# Editing a nanobody against a thioesterase, one design at a time

An arginine stands out on this target. It sits on a strand among mostly greasy neighbors, so a binder here has to satisfy a positive charge and cover an oily surface at once. The target is an acyl-CoA thioesterase from Shewanella, or possibly one domain of it, and the binder is a nanobody. Structures and outcomes alike are computed; nothing here has been measured in a laboratory.

Target sequence: MMLVKKSIWHAQVRDYELDSQGIVNNANYLHYFEHARHQALAQDLGITFIHYQQQGIDFVMSEVNIKYAASLYSEDNFRLETIFTVQGRLRIIAEQQIFIDEKLIASAKTTVVCFDRKKGKPVMPKEVLNAIIGLQLAS

Starting nanobody sequence: QVQLQESGGGLVQAGGSLRLSCAASGNTSIIDEMGWYRQAPGKEREFVAAILGELGTVYADSVKGRFTISRDNAKNTVYLQMNSLKPEDTAVYYCASLIEDYWGQGTQVTVSS

Modelled complex:
């Protein structure tokens, strides 16, 4: 059994993120999930997209499948939990959930591949793999 | 054992179009993750386009907007539609598996001014 460390982003809804009915606009959930993935990579794993882009390696992402369970309102405080896992040799899976306390608000799943533009093929950079494996093993 | 065979190359005037085909035979589930590459005389082989299964397609900057990669699972074939061709697109074009090291034999594309 593998112990998995969650990356956590704490945030508060801002008024400009709301729709005319006073709940978070669906498009802003995509922004929350994307921000949290980038923050988890940068702050928790020490990985920046610019570093890899300069080496000719792009992070290619699938469409995001979001499931909405409840709404977020003005000034709600939420946490967004992100888990990265490796599927096979080349795929990174980001699974993300938004909570207020114990209440699930929304969830998302994204598949990511590192693509080497010079070689024209998928790769798994050692630093990326080691960071993900280290996070999965953290107690 | 997988075999890859390119076809559809030839001579075309600048601004014209060609459609390349890459037919796979043998154990053919590999067409979900396939790429096109090209090599001009005196240059290194370079990436052109790829299909990455559910992640969609990736293109080299030099061909983005002009070339389209696609597949037909029923025929076990991957295609490269090349529009608005330029003389600098002249090369031998190869298809290849992205995961396993299977390569086609190549097909010549020549774009005249």
């Amino acid at each position: 059994m593998m112990l998995v460390k969650k990356s956590i982003w704490h945030a508060q809804v801002r008024d400009y993120e709301l729709d005319s009915q006073g709940i978070v606009n669906n498009a802003n959930y995509l922004h929350y999930f994307e921000h949290a993935r980038h923050q988890a990579l940068a702050q928790d794993l020490g990985i920046t997209f610019i570093h890899y882009q300069q080496q000719g390696i792009d992070f290619v992402m699938s469409e995001v499948n979001i499931k909405y369970a409840a709404s977020l309102y003005s000034e709600d405080n939420f946490r967004l939990e992100t888990i990265f896992t490796v599927q096979g040799r080349l795929r990174i899976i980001a699974e993300q959930q938004i909570f207020i306390d114990e209440k699930l608000i929304a969830s998302a799943k994204t598949t990511v591949v590192c693509f080497d533009r010079k070689k024209g093929k998928p790769v798994m950079p050692k630093e990326v793999l080691n960071a993900i494996i280290g996070l999965q093993l953290a107690s | 054992q997988v075999q890859l065979q390119e076809s559809g190359g030839g001579l075309v005037q600048a601004g014209g179009s060609l459609r390349l085909s890459c037919a796979a035979s043998g154990n053919t589930s590999i067409i979900d993750e396939m790429g096109w590459y090209r090599q001009a005389p005196g240059k290194e082989r370079e990436f052109v386009a790829a299909i990455l299964g559910e992640l969609g397609t990736v293109y080299a900057d030099s061909v983005k907007g002009r070339f389209t990669i696609s597949r037909d699972n029923a025929k076990n074939t991957v295609y490269l539609q090349m529009n608005s061709l330029k003389p600098e697109d002249t090369a031998v074009y190869y298809c290849a598996s992205l995961i396993e090291d299977y390569w086609g034999q190549g097909t010549q594309v020549t774009v005249s001014s």

Residues are numbered sequentially along each chain, not by an antibody scheme. The arginine is the target's Arg91. In the starting model, two binder acids form salt bridges with it: Glu33 in the first binding loop (CDR1) and Glu54 in the second (CDR2). Around them, the binder's Ala50, Leu52, Leu55 and Val58, all in CDR2, lie against the target's hydrophobic side chains, chiefly Val60 and Phe115. Leu98, in the third loop (CDR3), rests on the target's Pro122. The framework also takes part: Tyr37 hydrogen-bonds to the backbone of the target's Gly120, and Phe47 covers Phe115 and Gly120.

Each design below edits the running best, which at first is this starting nanobody.

## A50V

A50V makes the binder less likely to bind, by the model, so Ala50 stays. This small CDR2 residue sits against the target's Phe115. With valine, the model no longer settles on a dependable pose, so the new contacts can't be read. Valine is just as greasy but bulkier, which suggests that space is tight here.

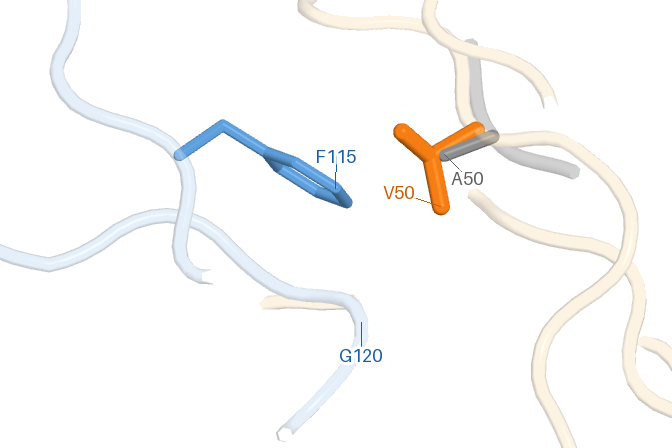
Close-up of A50V, with the old side chain in gray, the new one in orange and the target's Phe115 and Gly120 in blue. Throughout, dashed lines are the polar contacts of just the one model drawn; the text follows the consensus of the predictions, so the two can differ.

## V58I + L98I + I99P

This triple edit is much less likely to bind, by the model, and the running best is unchanged. Val58 rests on the target's Phe115, Leu98 on its Pro122, and Ile99, next along CDR3, only grazes Arg89 and Leu90. The edited binder has no trustworthy placement. Proline is rigid and may disturb the loop, but the three edits came together, so none can be blamed alone.

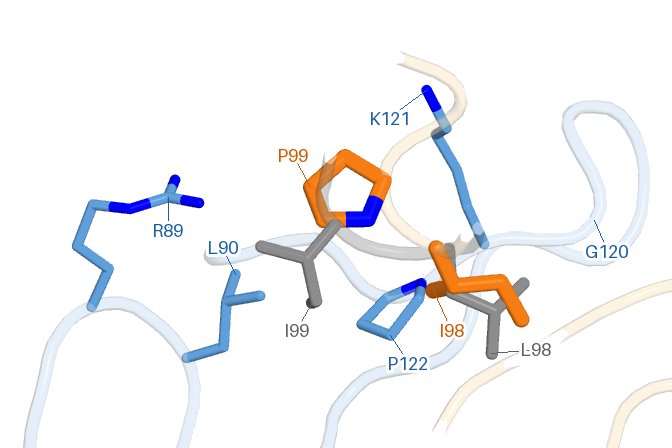
Close-up of L98I and I99P, laid onto the earlier design's pose, near the target's Arg89, Leu90, Gly120, Lys121 and Pro122.

## E54T

With E54T, binding becomes much less likely in the model's view; Glu54 is kept. In the running best this CDR2 glutamate forms a salt bridge with the target's Arg91. Threonine has no charge to offer, a likely reason for the drop, though the predicted pose is too uncertain to show what replaces the bridge.

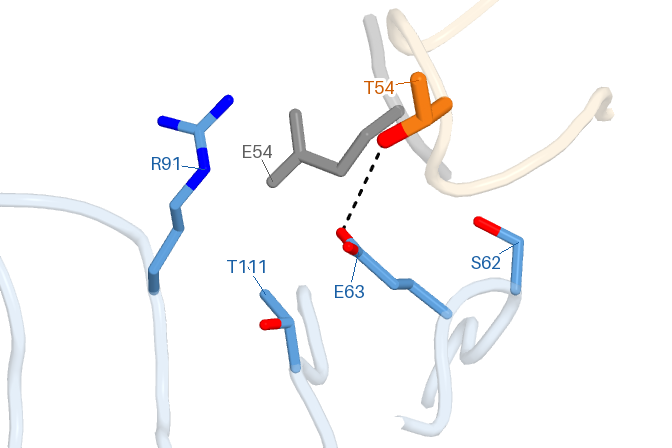
Close-up of E54T, with the target's Ser62, Glu63, Arg91 and Thr111.

## E54D

E54D is also much less likely to bind, by the model, and is not carried forward. Aspartate keeps the negative charge that could pair with the target's Arg91, yet the model again finds no pose it trusts. Aspartate's side chain is shorter than glutamate's, so reach may matter here as well as charge.

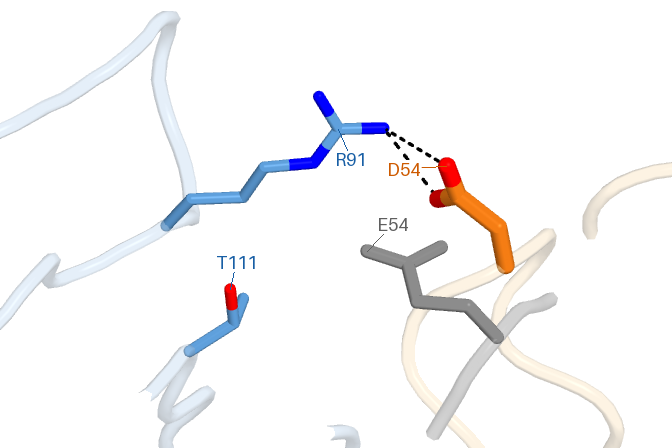
Close-up of E54D, with the target's Arg91 and Thr111.

## A50R + L55P + L98F

The model rates this combination much less likely to bind, and the running best stands. Ala50 touches the target's Phe115 and Leu98 touches Pro122, while Leu55 covers a broad patch: Val60, Met61, Ser62, Thr111, Val112 and Val113. No reliable arrangement emerges after the edits. A charged arginine facing Phe115 looks like a poor match, but its share of the loss can't be separated from the others'.

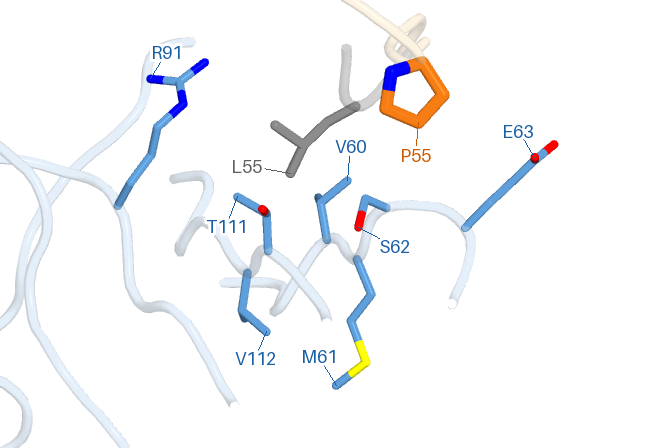
Close-up of L55P, laid onto the earlier design's pose, with the target's Val60, Met61, Ser62, Glu63, Arg91, Thr111 and Val112.

## V58F

V58F alone is much less likely to bind, according to the model, so Val58 remains. The valine lies against the target's Phe115, and phenylalanine might seem a natural partner for another aromatic ring. Instead the predicted pose loses its certainty. The likeliest reading is that the larger side chain doesn't fit in this spot.

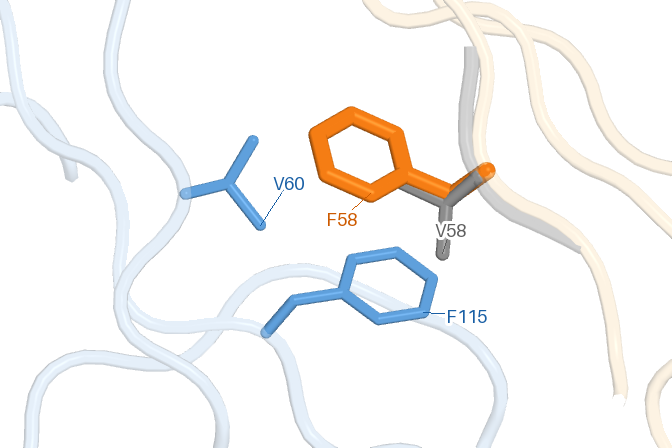
Close-up of V58F, laid onto the earlier design's pose, with the target's Val60 and Phe115.

## L52Y

L52Y leaves the binder much less likely to bind, by the model, and the edit is dropped. Leu52, in CDR2, nestles against the target's Val60 and Phe115. Once it is tyrosine, the model can't place the binder with confidence. Tyrosine is larger and carries a polar hydroxyl, and either feature could suit this greasy contact badly.

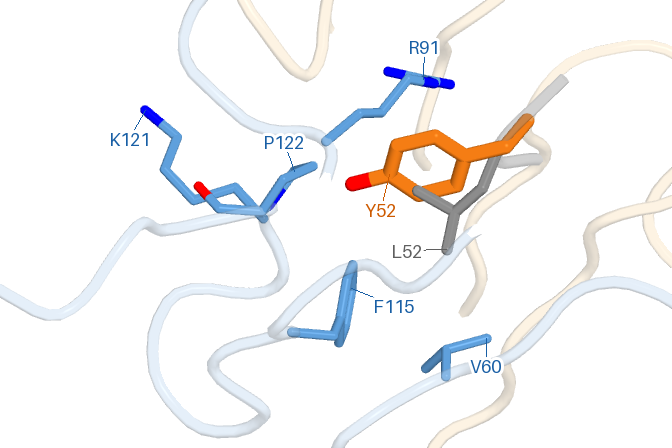
Close-up of L52Y, laid onto the earlier design's pose, with the target's Val60, Arg91, Phe115, Lys121 and Pro122.

## L55F + V58F + I99D

Together these edits are less likely to bind, by the model, and the running best holds. Leu55 gives up its broad patch from Val60 to Val113 of the target, Val58 its place on Phe115, and Ile99 its light touch on Arg89 and Leu90, with no dependable pose to show what follows. The predicted drop is smaller than for V58F alone. The contacts don't explain why, and the edits can't be judged separately.

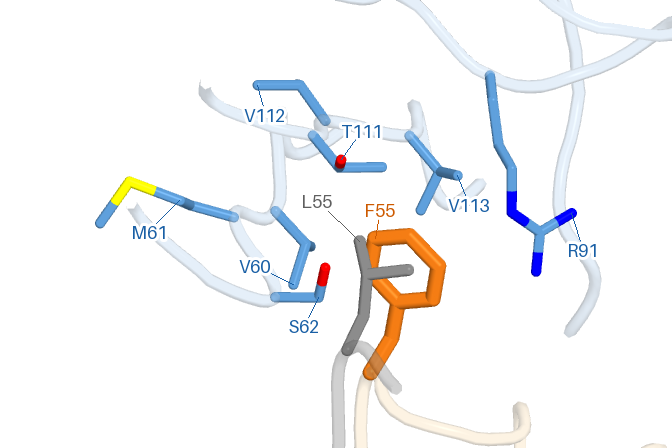
Close-up of L55F, with the target's Val60, Met61, Ser62, Arg91, Thr111, Val112 and Val113.

## I99L

By the model, I99L is less likely to bind, and Ile99 stays in place. The isoleucine makes only slight contact with the target's Arg89 and Leu90. Leucine is the same size and equally greasy, so it brings nothing obviously new. Why it should do worse isn't clear from the contacts, since the edited pose is uncertain.

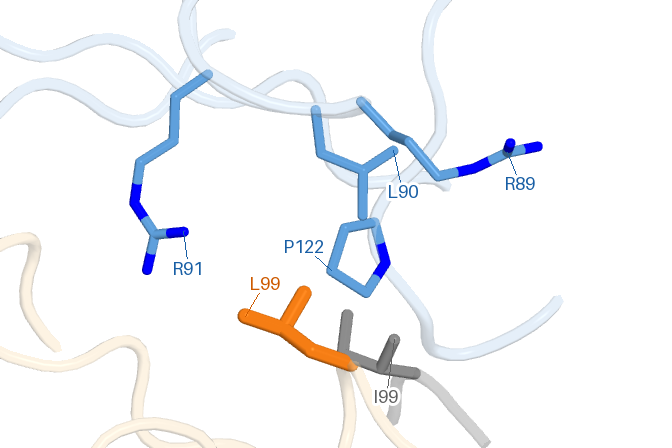
Close-up of I99L, with the target's Arg89, Leu90, Arg91 and Pro122.

## I99Y

I99Y is more likely to bind, by the model, and becomes the running best. Where Ile99 only skimmed Arg89 and Leu90, Tyr99 lies firmly against the target's Leu90 and Pro122. As a single edit it can take the credit. The probable reason is that a larger, aromatic side chain covers more of this hydrophobic edge than isoleucine or leucine can.

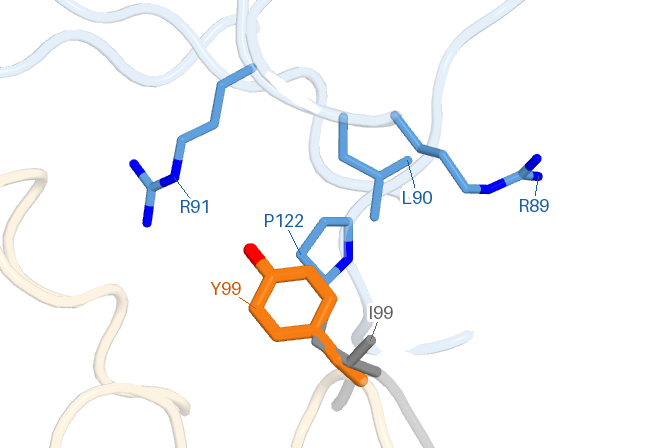
Close-up of I99Y, with the target's Arg89, Leu90, Arg91 and Pro122.

## E33D

On the Tyr99 binder, E33D is about as likely to bind as before, by the model, so Glu33 is retained. Position 33, in CDR1, forms a salt bridge with the target's Arg91 whether it holds glutamate or aspartate. The preserved charge pairing probably accounts for the even result: the shorter acid still reaches.

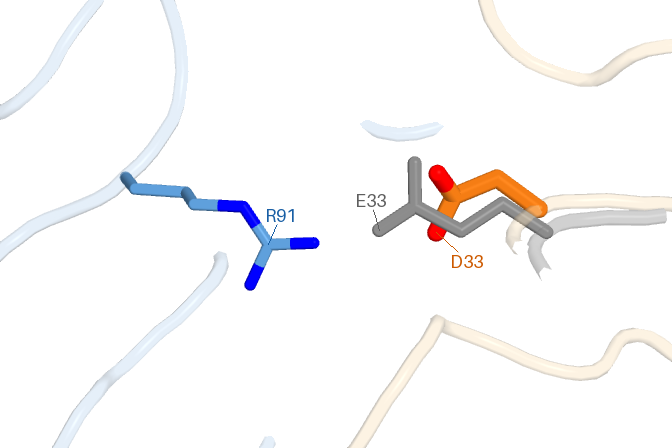
Close-up of E33D, with the target's Arg91.

## T28P + L55I + T57F

This trio is more likely to bind, by the model, and all three edits are carried forward. The binder's pose shifts. Ile55 now rests on the target's Met61, Ser62 and Glu63 and forms a backbone-to-backbone hydrogen bond with Ser62. Phe57, formerly a threonine without steady contact, brushes Val60, while position 28 touches nothing steadily before or after.

Other binder residues change partners too. Phe47 gains Arg117, Val58 gains Val60, and Glu54 trades its salt bridge with Arg91 for a backbone-to-backbone hydrogen bond with Ser62. The new backbone pairing may outweigh the lost bridge, but the gain belongs to the trio, not to any one edit.

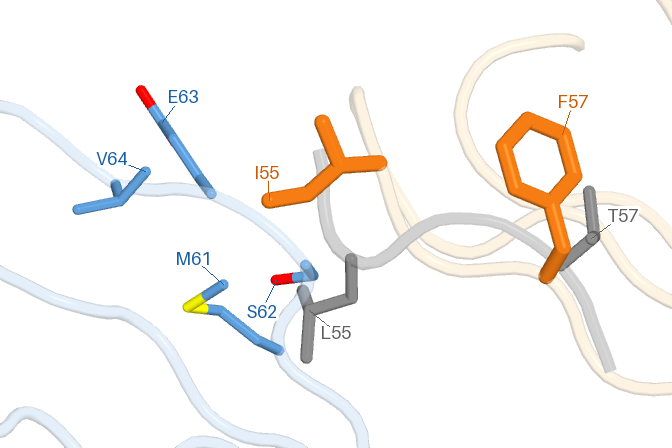
Close-up of L55I and T57F, with the old binder laid onto the new pose, near the target's Met61, Ser62, Glu63 and Val64.

## E33D again

Tried on the shifted binder, E33D is more likely to bind, by the model, and Asp33 joins the running best. The contact itself looks unchanged, a salt bridge with the target's Arg91 before and after, so the contacts don't explain the gain. The same edit made no real difference earlier; perhaps the shorter acid suits the new pose better.

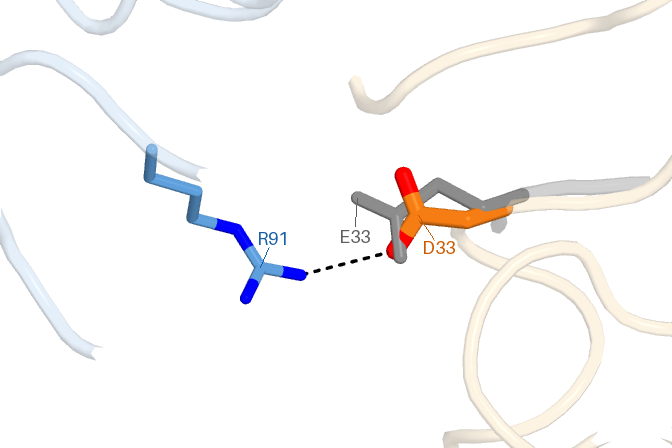
Close-up of E33D on the shifted binder, with the target's Arg91.

## D32N

D32N comes out about as likely to bind, by the model, and Asp32 is kept. This CDR1 residue neighbors Asp33 but has no steady contact with the target, either as aspartate or as asparagine. Removing a charge that isn't engaged would be expected to matter little, which fits the result.

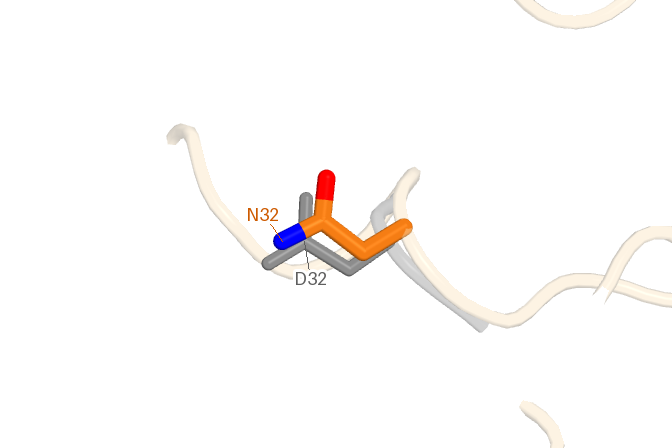
Close-up of D32N, where no target residue is close enough to be drawn.

## I55S + V58R + Y99Q

This combination is much less likely to bind, by the model, and is set aside. It does gain polar contacts. Ser55 hydrogen-bonds through its side chain to the backbone of the target's Met61 and Ser62, Arg58 forms a salt bridge with the target's Asp58, and Asp32 forms one with Arg91. Gln99 hydrogen-bonds through its own backbone to Arg89.

The losses are mostly in coverage. Position 99 no longer touches Arg91 or Pro122, Tyr37 leaves Gly120, Phe47 leaves Arg117, and Gly56 loses a backbone-to-backbone hydrogen bond with Met61. The new polar contacts probably don't repay that, though the edits can't be ranked against one another.

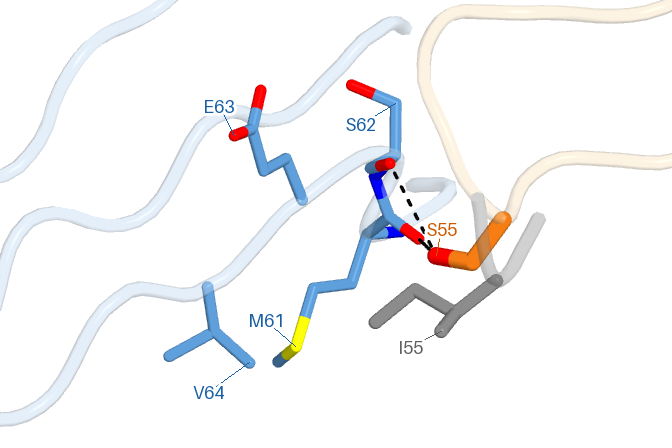
Close-up of I55S, with the target's Met61, Ser62, Glu63 and Val64.

## L52F + I55P + Y99F

Here too the model finds binding much less likely, and nothing is carried forward. Phe52 still covers the target's Val60 and Phe115, and Phe99 still lies against Leu90, Arg91 and Pro122, adding Val113. Pro55, however, has no steady contact, and its hydrogen bond with Ser62 is gone. Asp33 also loses its salt bridge with Arg91, Gly56 its hydrogen bond with Met61, and Val58 its hold on Val60. Proline often disrupts backbone pairing, so it is a plausible culprit, but not an isolated one.

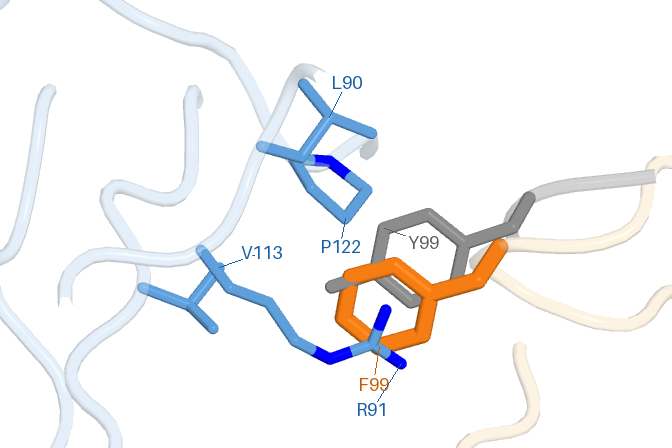
Close-up of Y99F, with the target's Leu90, Arg91, Val113 and Pro122.

## L98R

L98R is much less likely to bind, by the model, so Leu98 stays. In the running best this CDR3 leucine sits against the target's Phe115 and Pro122. Arginine leaves the binder without a pose the model trusts. A charged side chain is probably ill suited to such a hydrophobic contact.

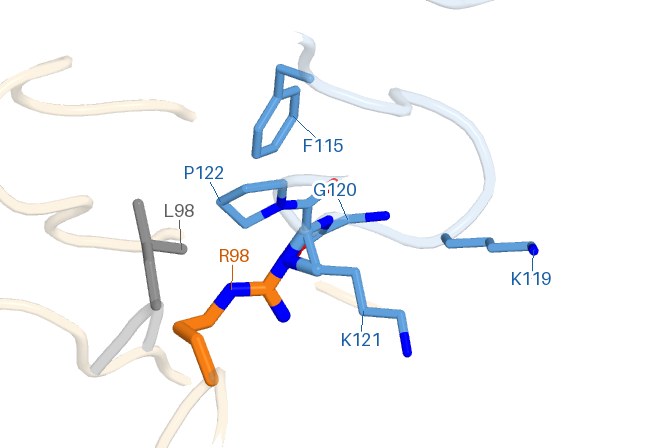
Close-up of L98R, with the target's Phe115, Lys119, Gly120, Lys121 and Pro122.

## L52F + Y59L + L98E

The model puts this design, too, at much less likely to bind, and the running best is unchanged. Leu52 covers the target's Val60 and Phe115, Leu98 covers Phe115 and Pro122, and Tyr59 lightly meets Arg117. None of these contacts can be followed into the edited binder, whose placement is unclear. A charge at position 98 may again be at odds with its greasy surroundings, but the edits weren't separated.

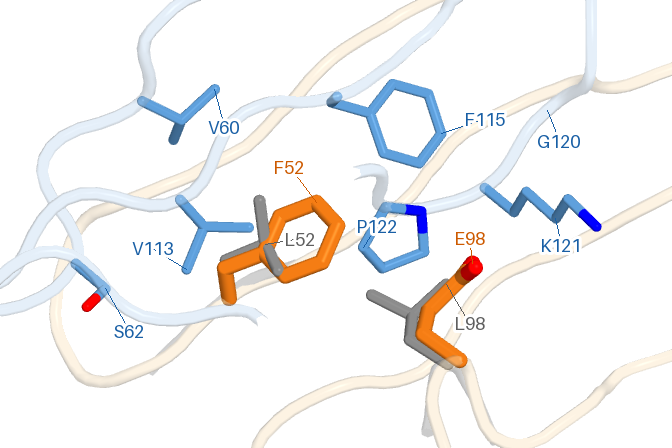
Close-up of L52F and L98E, with the target's Val60, Ser62, Val113, Phe115, Gly120, Lys121 and Pro122.

## The best design and what this target wants

The overall best is the binder that took E33D on the shifted pose. It carries T28P, E33D, L55I, T57F and I99Y, and the model rates it much more likely to bind than the starting nanobody.

Final nanobody sequence: QVQLQESGGGLVQAGGSLRLSCAASGNPSIIDDMGWYRQAPGKEREFVAAILGEIGFVYADSVKGRFTISRDNAKNTVYLQMNSLKPEDTAVYYCASLYEDYWGQGTQVTVSS

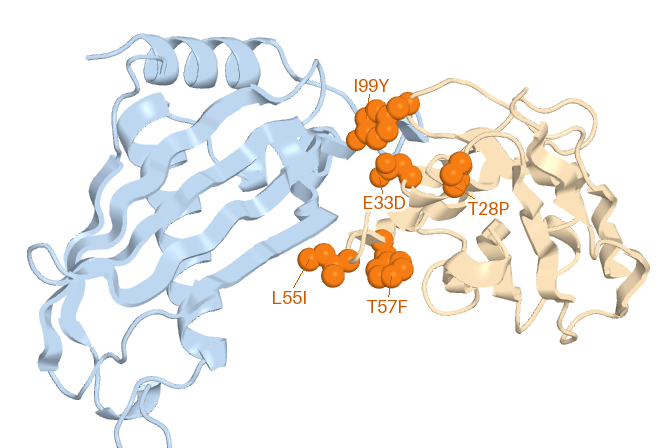
The whole final complex, with the target in pale blue, the binder in pale orange and the side chains that differ from the start as orange spheres.

For this target, the predictions favor a compact greasy core with an acid set beside it. Binder positions 50, 52, 58 and 98 carry that core against the target's Val60, Phe115 and Pro122. They do best as the original alanine, leucine, valine and leucine. Single edits to valine at 50, tyrosine at 52, phenylalanine at 58 and arginine at 98 all lower predicted binding. Other replacements there fail only in combinations, so the case against each of them is weaker.

Position 99 wants a broad aromatic. Tyrosine is the one edit shown to help by itself, while leucine does worse than the original isoleucine. Phenylalanine keeps similar contacts but was tried only in a losing combination, so it remains an open question.

The target's Arg91 wants a negative partner. At position 33 either acid forms the bridge, with aspartate favored once the pose has shifted. Position 54 is less settled: replacing its glutamate with threonine or aspartate was costly in the original pose, but in the final model it meets Ser62 through its backbone, and neither edit was retried there.

Along the target's Met61 and Ser62, the binder's CDR2 needs to keep its backbone pairing. Isoleucine at 55 belongs to a successful trio, whereas proline, serine and phenylalanine appear there only in losing combinations. Proline deserves particular caution, since in the one confident model that has it at 55, contact at that position disappears.

What the predictions advise against is added bulk in the tight CDR2 contacts, charge against Phe115 and Pro122, and new polar contacts bought at the cost of hydrophobic coverage.